# Designing a minibinder against a Pseudomonas DUF3077 protein

This site on a DUF3077 domain-containing protein from Pseudomonas mixes leucines and alanines with small polar and charged side chains, spread over helices and loops. A binder has to cover the greasy patches without stranding polar groups away from water.

Target sequence: MSHPKNTTAPSPAQLPNLNQMEFGQPNMGDPDLFRINENVPMQVGLQFAADVSEGLHQLTERLAFCVNYGEDVYLNELRALSLPADIATTITRSAQYAIQRGEVQP

Starting 68-residue minibinder: MIFPFLDDDGDEDSETEIAEDAKKMFKEYLEEDDDGDGVISRDDAKIILQAAKEIHKILEKIIEKLLQ

Here is the predicted structure of the unmutated complex.
Amino acid sequence: MSHPKNTTAPSPAQLPNLNQMEFGQPNMGDPDLFRINENVPMQVGLQFAADVSEGLHQLTERLAFCVNYGEDVYLNELRALSLPADIATTITRSAQYAIQRGEVQP
Amino acid sequence: MIFPFLDDDGDEDSETEIAEDAKKMFKEYLEEDDDGDGVISRDDAKIILQAAKEIHKILEKIIEKLLQ
Repeated sequence: MSHPKNTTAPSPAQLPNLNQMEFGQPNMGDPDLFRINENVPMQVGLQFAADVSEGLHQLTERLAFCVNYGEDVYLNELRALSLPADIATTITRSAQYAIQRGEVQP
Repeated sequence: MIFPFLDDDGDEDSETEIAEDAKKMFKEYLEEDDDGDGVISRDDAKIILQAAKEIHKILEKIIEKLLQ
């Protein structure tokens, strides 16, 4: 009876769903505008967070290039980075909390 | 302390907390009112973009660990 143990990479069936979490405050003191839905698979959410985080990086590099070359950068361009940052950080935190709580999809 | 100074010898700061702190600094700079011209100073833009860069670096690390 020699069976491999759970040594393979985790599958979606072994990971919990994301915790629901609210995010997207326009300003300090405002209510959150958005929420992670229930029943979102963790791998779907984390892949999306990775894509959004990479997009944030690429936009940040473009704007930094503009600043270094003396072009004007507008406040609303920087504000537009706020939502991607919220999305990626919130999904990442939701995934960590879901793992810590031990919630597992059967 | 504005910059991350995280020499925690026995205590682990969550990388997520560091990303949240960078996000808070990022948002605080974005809440400054301009006078409607819409152009932000170079110095402020550099600070804001550095915070966004830090958020990305930390998130990339965490997500790679979770997806491994």

Structures and binding effects here are computed estimates, untested by experiment. The binder meets the target with two helices and their connecting loop. Each step swaps a few residues in the best design so far and is compared with it. Swapped residues always belong to the binder, and the partners they touch to the target.

## Along the two helices

Step 1 swaps Lys27 to Tyr, Glu31 to Ile and Glu32 to Leu. Lys27 forms a salt bridge with the target's Asp86, Glu31 hydrogen-bonds to the Met28 backbone, and Glu32 grazes Leu75. The variant is expected to fall short of the starting design in binding. Neither Tyr27 nor Ile31 finds a steady partner, so polar interactions seem to be surrendered for little return.

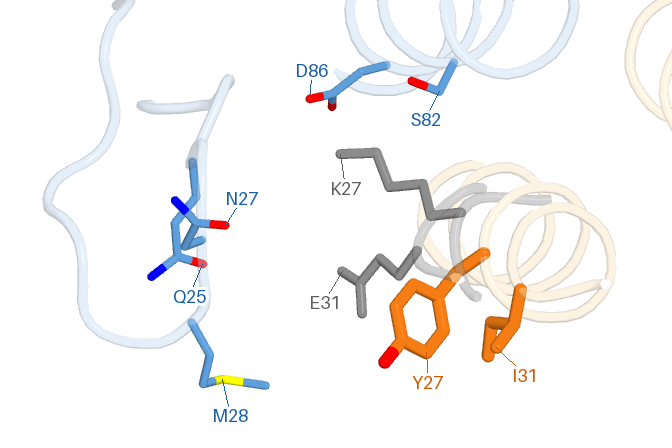
Lys27 to Tyr and Glu31 to Ile near the target's Met28 and Asp86, with old side chains gray, new ones orange and target residues blue. In every panel, a dashed line is a polar contact in that particular model; the text goes by what most predictions agree on, which may be fewer bonds.

Step 2 swaps Ala51, which has no steady partner, to Val, and Lys53 to Glu. Lys53 lies against the target's Thr60 and pairs with Glu61. The target is predicted to find this variant a tighter partner, and both swaps carry forward. Glu53 hydrogen-bonds to His57, while binder Ile55 and Leu59 reach the target's Ala85 and Ser53. These gains may outweigh placing a like charge near Glu61, though Val51 could also contribute without touching the target.

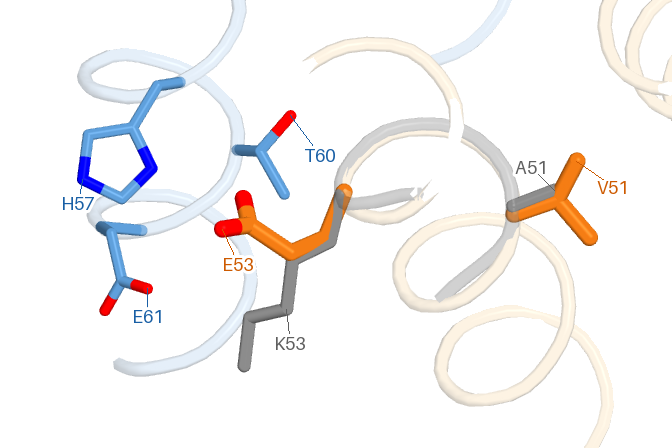
Lys53 to Glu and Ala51 to Val, with the target's His57, Thr60 and Glu61.

Step 3 swaps Leu49 to Lys and Ile62 to Gln. Leu49 nestles among the target's Thr60, Leu63, Ala64 and Leu78, and Ile62 rests on Thr92. Predicted binding worsens sharply, and the model cannot place the binder reliably. Burying a charge in that mostly nonpolar pocket is a plausible cause, although Gln62 may share the blame.

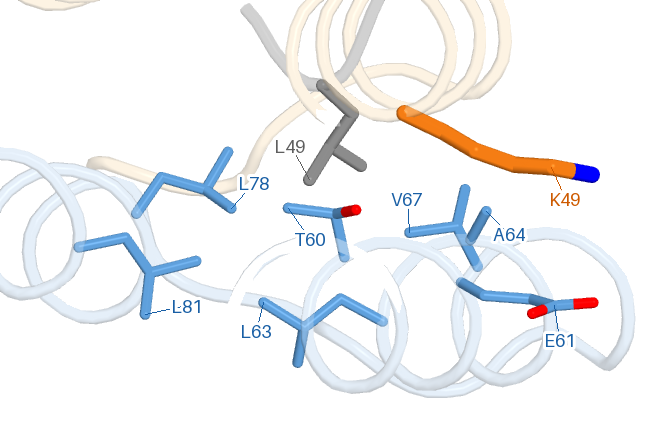
Leu49 to Lys among the target's Thr60, Leu63, Ala64 and Leu78.

Step 4 swaps Glu20 to Gln, Gly38 to Ser and Ile62 to His. Glu20 pairs with the target's Arg93, Gly38 shares a backbone hydrogen bond with Leu75, and Ile62 touches Thr92. Modeling suggests poorer binding. Ser38 keeps the backbone bond and His62 adds a hydrogen bond to Gln96, but neutral Gln20 loses the salt bridge, which may cost more.

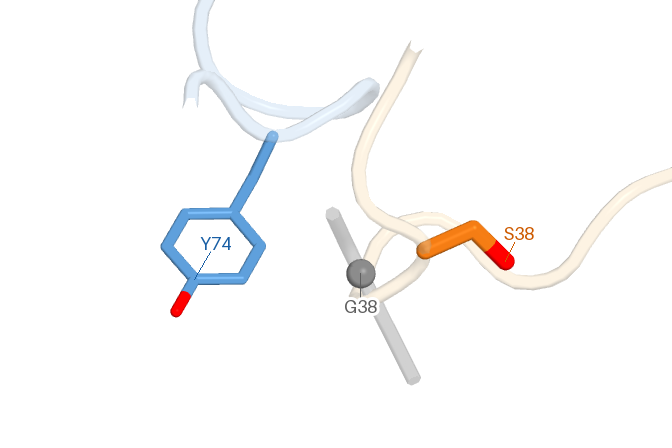
Gly38 to Ser beside the target's Tyr74.

Step 5 swaps Glu20, the partner of the target's Arg93, to Leu, and Ile63, which covers Ala49 and Ala50, to Met. The variant is expected to fall far short of the best design so far. Both new side chains keep the same neighbors, but the salt bridge disappears again and binder Leu59 leaves the target's Ser53. A flexible methionine may also suit the shallow alanine patch less well.

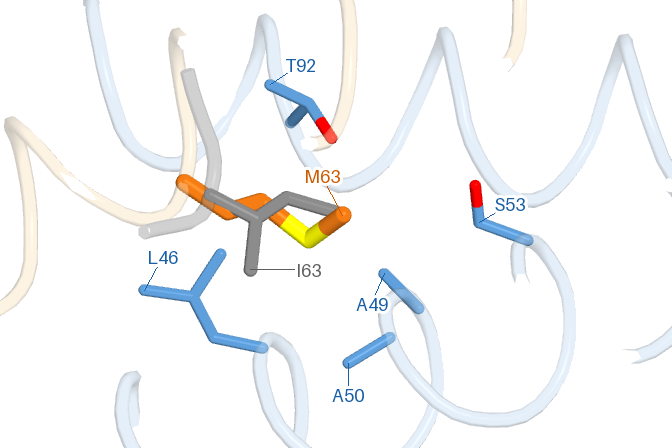
Ile63 to Met by the target's Ala49 and Ala50.

## The connecting loop and the second helix

Step 6 swaps Val39 and Arg42 to Trp. Val39 lies against the target's Asp72 and Tyr74, and Arg42 hydrogen-bonds to the Val67 backbone. The target should find this a much looser partner, according to the model, which gives no dependable arrangement. Two bulky rings may crowd this end of the interface, and tryptophan is unlikely to reproduce arginine's bond.

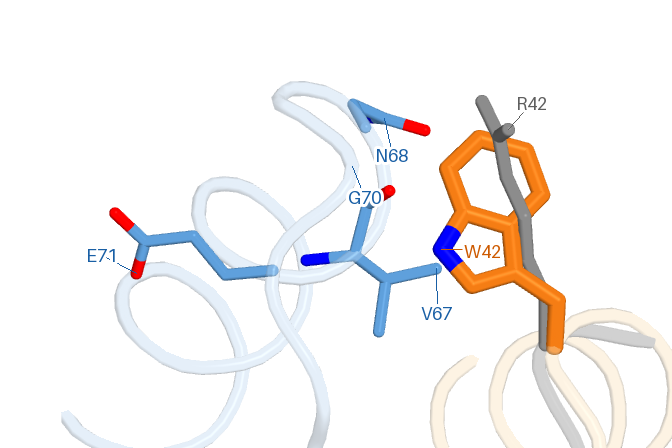
Arg42 to Trp near the target's Val67 and Asn68.

Step 7 swaps Glu32 to Pro and His56 to Phe. Glu32 brushes the target's Leu75 and Arg79, while His56 touches His57 and hydrogen-bonds to both the side chain and backbone of Ser53. Computed binding worsens greatly. Phe56 meets the target's Leu56, His57, Thr60 and Ala85 but cannot hydrogen-bond, and binder Glu53 loses its bond to His57. Proline may separately disturb the end of the first helix.

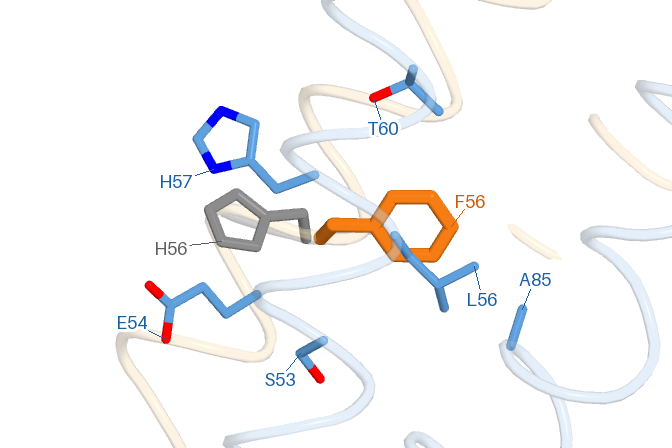
His56 to Phe among the target's Ser53, Leu56, His57, Thr60 and Ala85.

Step 8 swaps Leu59 to Lys and Ile62 to Leu. Leu59 fits among the target's Ser53, Ala88, Thr89 and Thr92, and Ile62 also touches Thr92. The calculation suggests far poorer binding and leaves the binder's placement uncertain. Lysine is the likelier culprit, since nothing in that pocket can balance its charge.

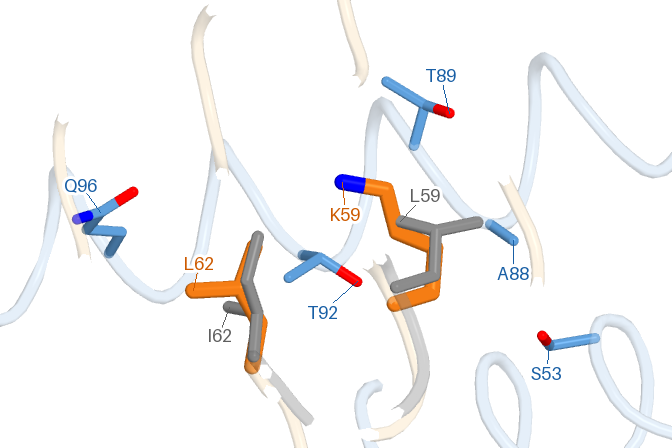
Leu59 to Lys and Ile62 to Leu near the target's Ser53, Ala88, Thr89 and Thr92.

Step 9 swaps Glu60, at the fringe of the target's Ser53, to Tyr, and Leu67, which rests on Leu46, to Met. The variant is expected to trail the best design so far. Tyr60 stays peripheral and Met67 extends to Gln47, while binder Leu59 loses Ser53. The contacts offer no clear explanation.

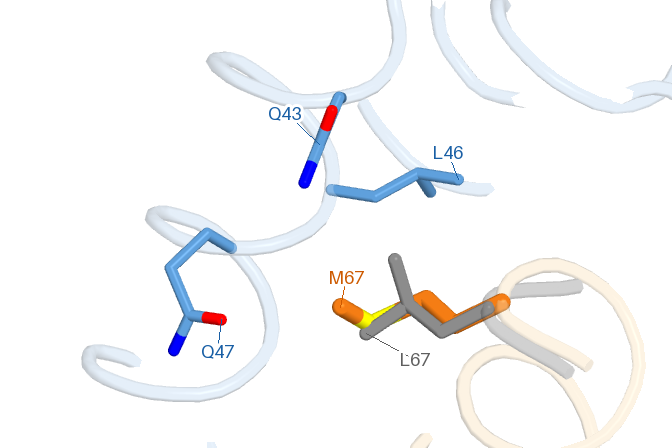
Leu67 to Met beside the target's Leu46 and Gln47.

## Where the helices meet the target's nonpolar patches

Step 10 swaps Lys23 to Pro, Leu49 to Ile and Leu67 to Val. Lys23 pairs with the target's Asp86 and touches Thr89, Leu49 fills the pocket by Leu63, and Leu67 covers Leu46. The target is predicted to find this a far looser partner, with no trustworthy fit emerging. Proline removes a salt bridge and probably distorts the helix, so the result says little about the two milder swaps.

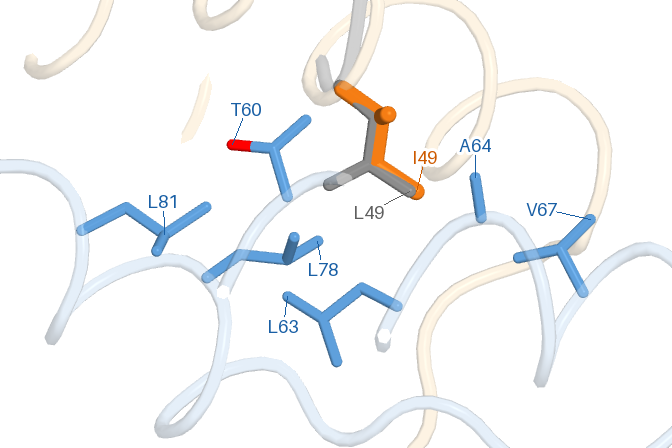
Leu49 to Ile among the target's Thr60, Leu63, Ala64 and Leu78.

Step 11 swaps Ala19, which skims the target's Thr89, to Val, and Ile48, which leans on Leu78, to Ser. Modeled binding worsens substantially. Val19 makes fuller contact with Thr89, but Ser48 hardly reaches Leu78, and binder Leu30 loses its backbone hydrogen bond to Arg79. Uncovering the target's Leu78 probably matters, though valine may also crowd its surroundings.

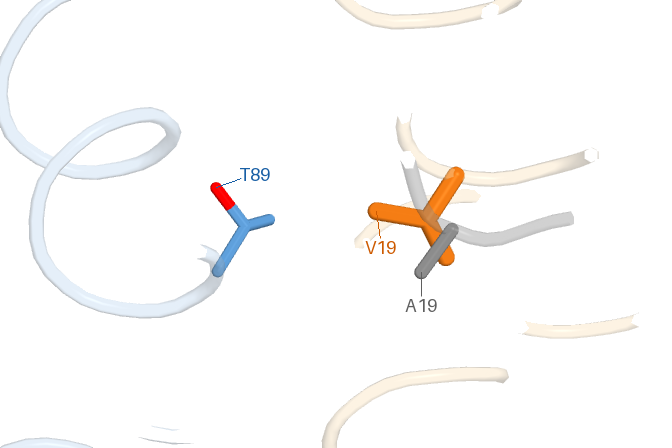
Ala19 to Val beside the target's Thr89.

Step 12 swaps Phe26 to His, Ile40 to Lys and His56 to Leu. Phe26 covers the target's Leu81, Ser82 and Ala85, Ile40 touches Val73 and Leu78, and His56 bonds to Ser53. Prediction points to much poorer binding, without a convincing complex. Two nonpolar contacts turn polar while a hydrogen-bonding group is removed, and any of these could be responsible.

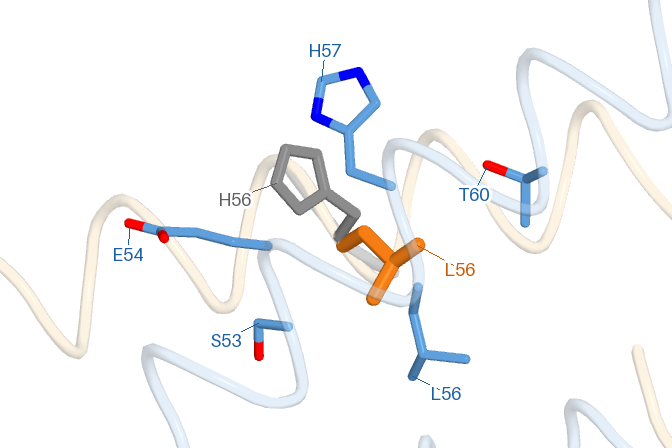
His56 to Leu near the target's Ser53 and His57.

Step 13 swaps Val39 to Arg, His56 to Asn and Glu60 to His. Val39 touches the target's Asp72 and Tyr74, His56 bonds to Ser53, and Glu60 grazes that serine. The variant is expected to bind far less well than the best design so far. Arg39 gains a salt bridge to Asp72, and Asn56 keeps the bond to Ser53's side chain but not its backbone. His60 has no steady partner. Binder Ile55 and Leu59 lose contacts, hinting that the second helix sits less snugly.

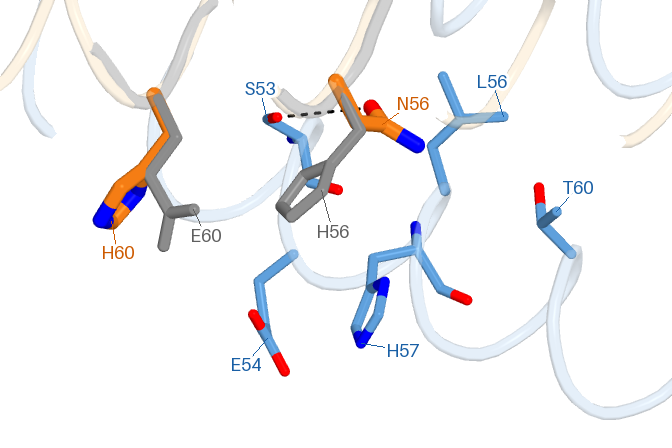
His56 to Asn and Glu60 to His near the target's Ser53, Leu56 and His57.

Step 14 swaps Leu30 to Tyr and Glu31 to Arg. Leu30 lies against the target's Leu78 and Arg79, and Glu31 lightly touches Met28 and Arg79. The target is predicted to find this a much looser partner, and no reliable placement results. Tyrosine may be too large here, and Arg31 could repel Arg79.

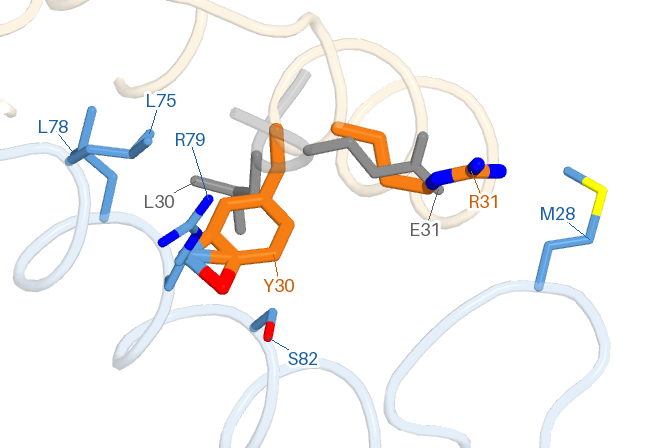
Leu30 to Tyr and Glu31 to Arg near the target's Met28, Leu78 and Arg79.

## The second helix's far end and the loop region

Step 15 swaps His56, bonded to the target's Ser53, to Tyr, and Leu66, which touches Leu46, to Phe. Predicted binding improves, and both swaps carry forward. Tyr56 lies against Ser53 and His57 and hydrogen-bonds to Glu54, while Phe66 spans Leu46, Ala95, Gln96 and Ile99. Tyrosine offers a ring together with a polar group, a combination that Phe, Leu and Asn lack, and Phe66 appears to fill spare room. Their separate contributions are unknown.

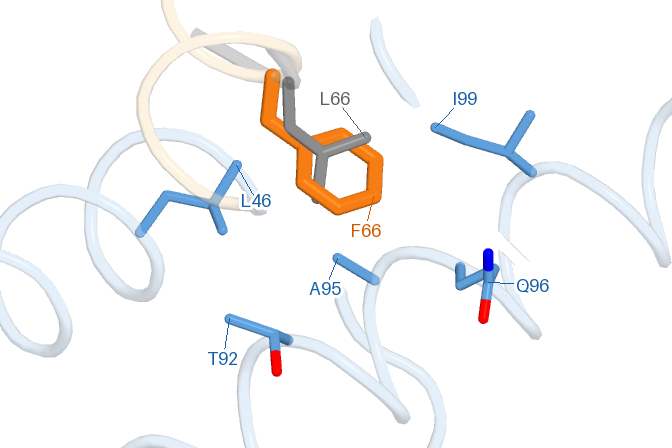
Leu66 to Phe among the target's Leu46, Ala95, Gln96 and Ile99.

Step 16 swaps Leu30 to Trp, Asp37 to Val and Ala45 to Met. Leu30 sits against the target's Leu78 and Arg79, Asp37 brushes Tyr74, and Ala45 skims Val67 and Leu78. Modeling suggests far poorer binding and cannot settle on a complex. As in step 14, a large ring at position 30 may not fit, though the other swaps could also interfere.

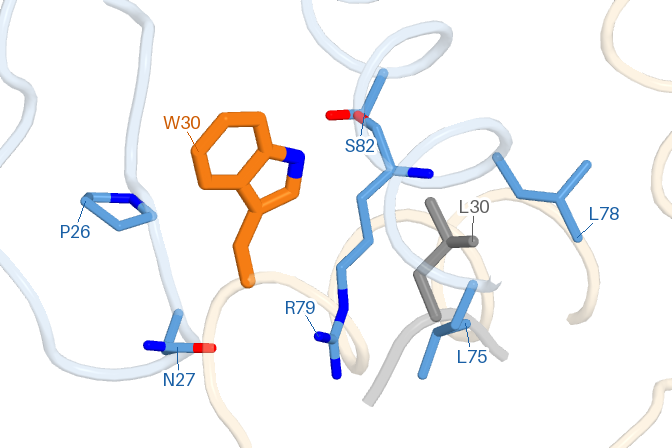
Leu30 to Trp, laid onto the earlier design's pose, near the target's Leu75, Leu78 and Arg79.

Step 17 swaps Glu12 to Ile, Asp33 to Gln and Ile40 to Val. Glu12 grazes the target's Gln96, Asp33 has no steady partner, and Ile40 touches Val73 and Leu78 and shares a backbone bond with Val73. The variant is expected to surpass the best design so far, and all three swaps carry forward. Ile12 rests on Gln96, Gln33 reaches Leu75, and Val40 keeps the backbone bond while touching Leu75 and Leu78. Binder Ala45 now meets Val73, so the smaller but still nonpolar valine may let this region settle closer.

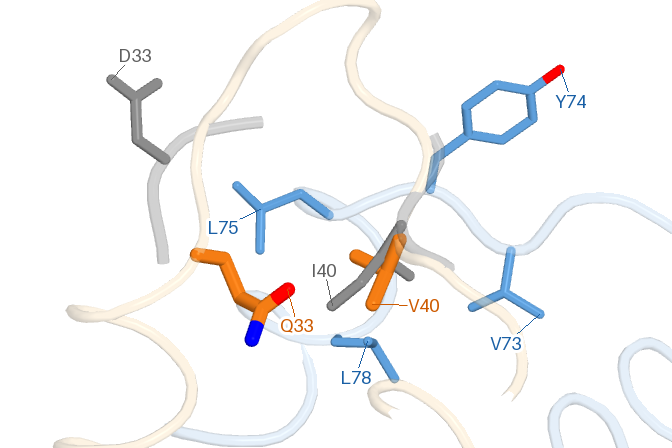
Ile40 to Val and Asp33 to Gln near the target's Val73, Leu75 and Leu78.

Step 18 swaps Gly38, backbone-bonded to the target's Leu75, to Glu, and Ile58, which has no steady partner, to Thr. The target is predicted to find this an essentially unchanged partner, so neither swap is kept. Glu38 preserves the bond, as Ser38 does in step 4, and Thr58 stays clear of the target. Neither side chain seems to matter much here.

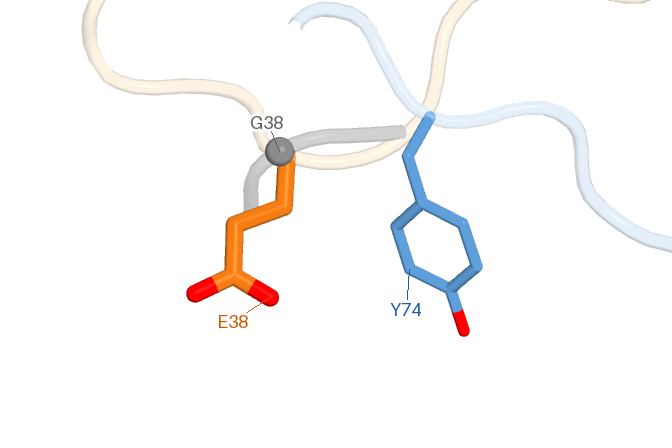
Gly38 to Glu beside the target's Tyr74.

## What the target wants

The best design overall comes from step 17 and also carries the swaps of steps 2 and 15. It is predicted to bind far better than the start, with a confidently modeled interface.

Final sequence: MIFPFLDDDGDIDSETEIAEDAKKMFKEYLEEQDDGDGVVSRDDAKIILQVAEEIYKILEKIIEKFLQ

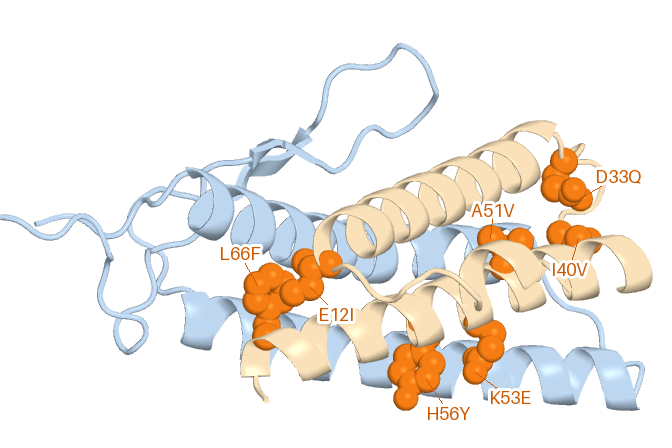
The final complex, with the target pale blue, the binder pale orange and side chains that differ from the start as orange spheres.

Every step combines swaps, so preferences at single positions are inferences. The predictions favor a nonpolar core of well-matched size. Binder Leu30, Val40, Ile48 and Leu49 surround the target's Leu78, and binder Phe26 covers Leu81. Farther along, binder Leu59, Ile62 and Ile63 meet small alanine and threonine side chains, while Phe66 and Leu67 cover the target's Leu46.

Around that core, the predictions favor an acid at binder position 20 for the target's Arg93, and lysines at 23 and 27 for its Asp86. Position 56 appears to suit a ring that can hydrogen-bond, with Glu53 nearby bonding to the target's His57. The binder's loop attaches through backbone bonds at 38 and 40, and position 38 seems tolerant of a side chain.

The predictions disfavor lysine in the nonpolar sites at binder positions 40, 49 and 59, large rings at 30, serine at 48 and proline in the first helix. An added salt bridge or hydrogen bond does not ensure better predicted binding when other contacts are lost.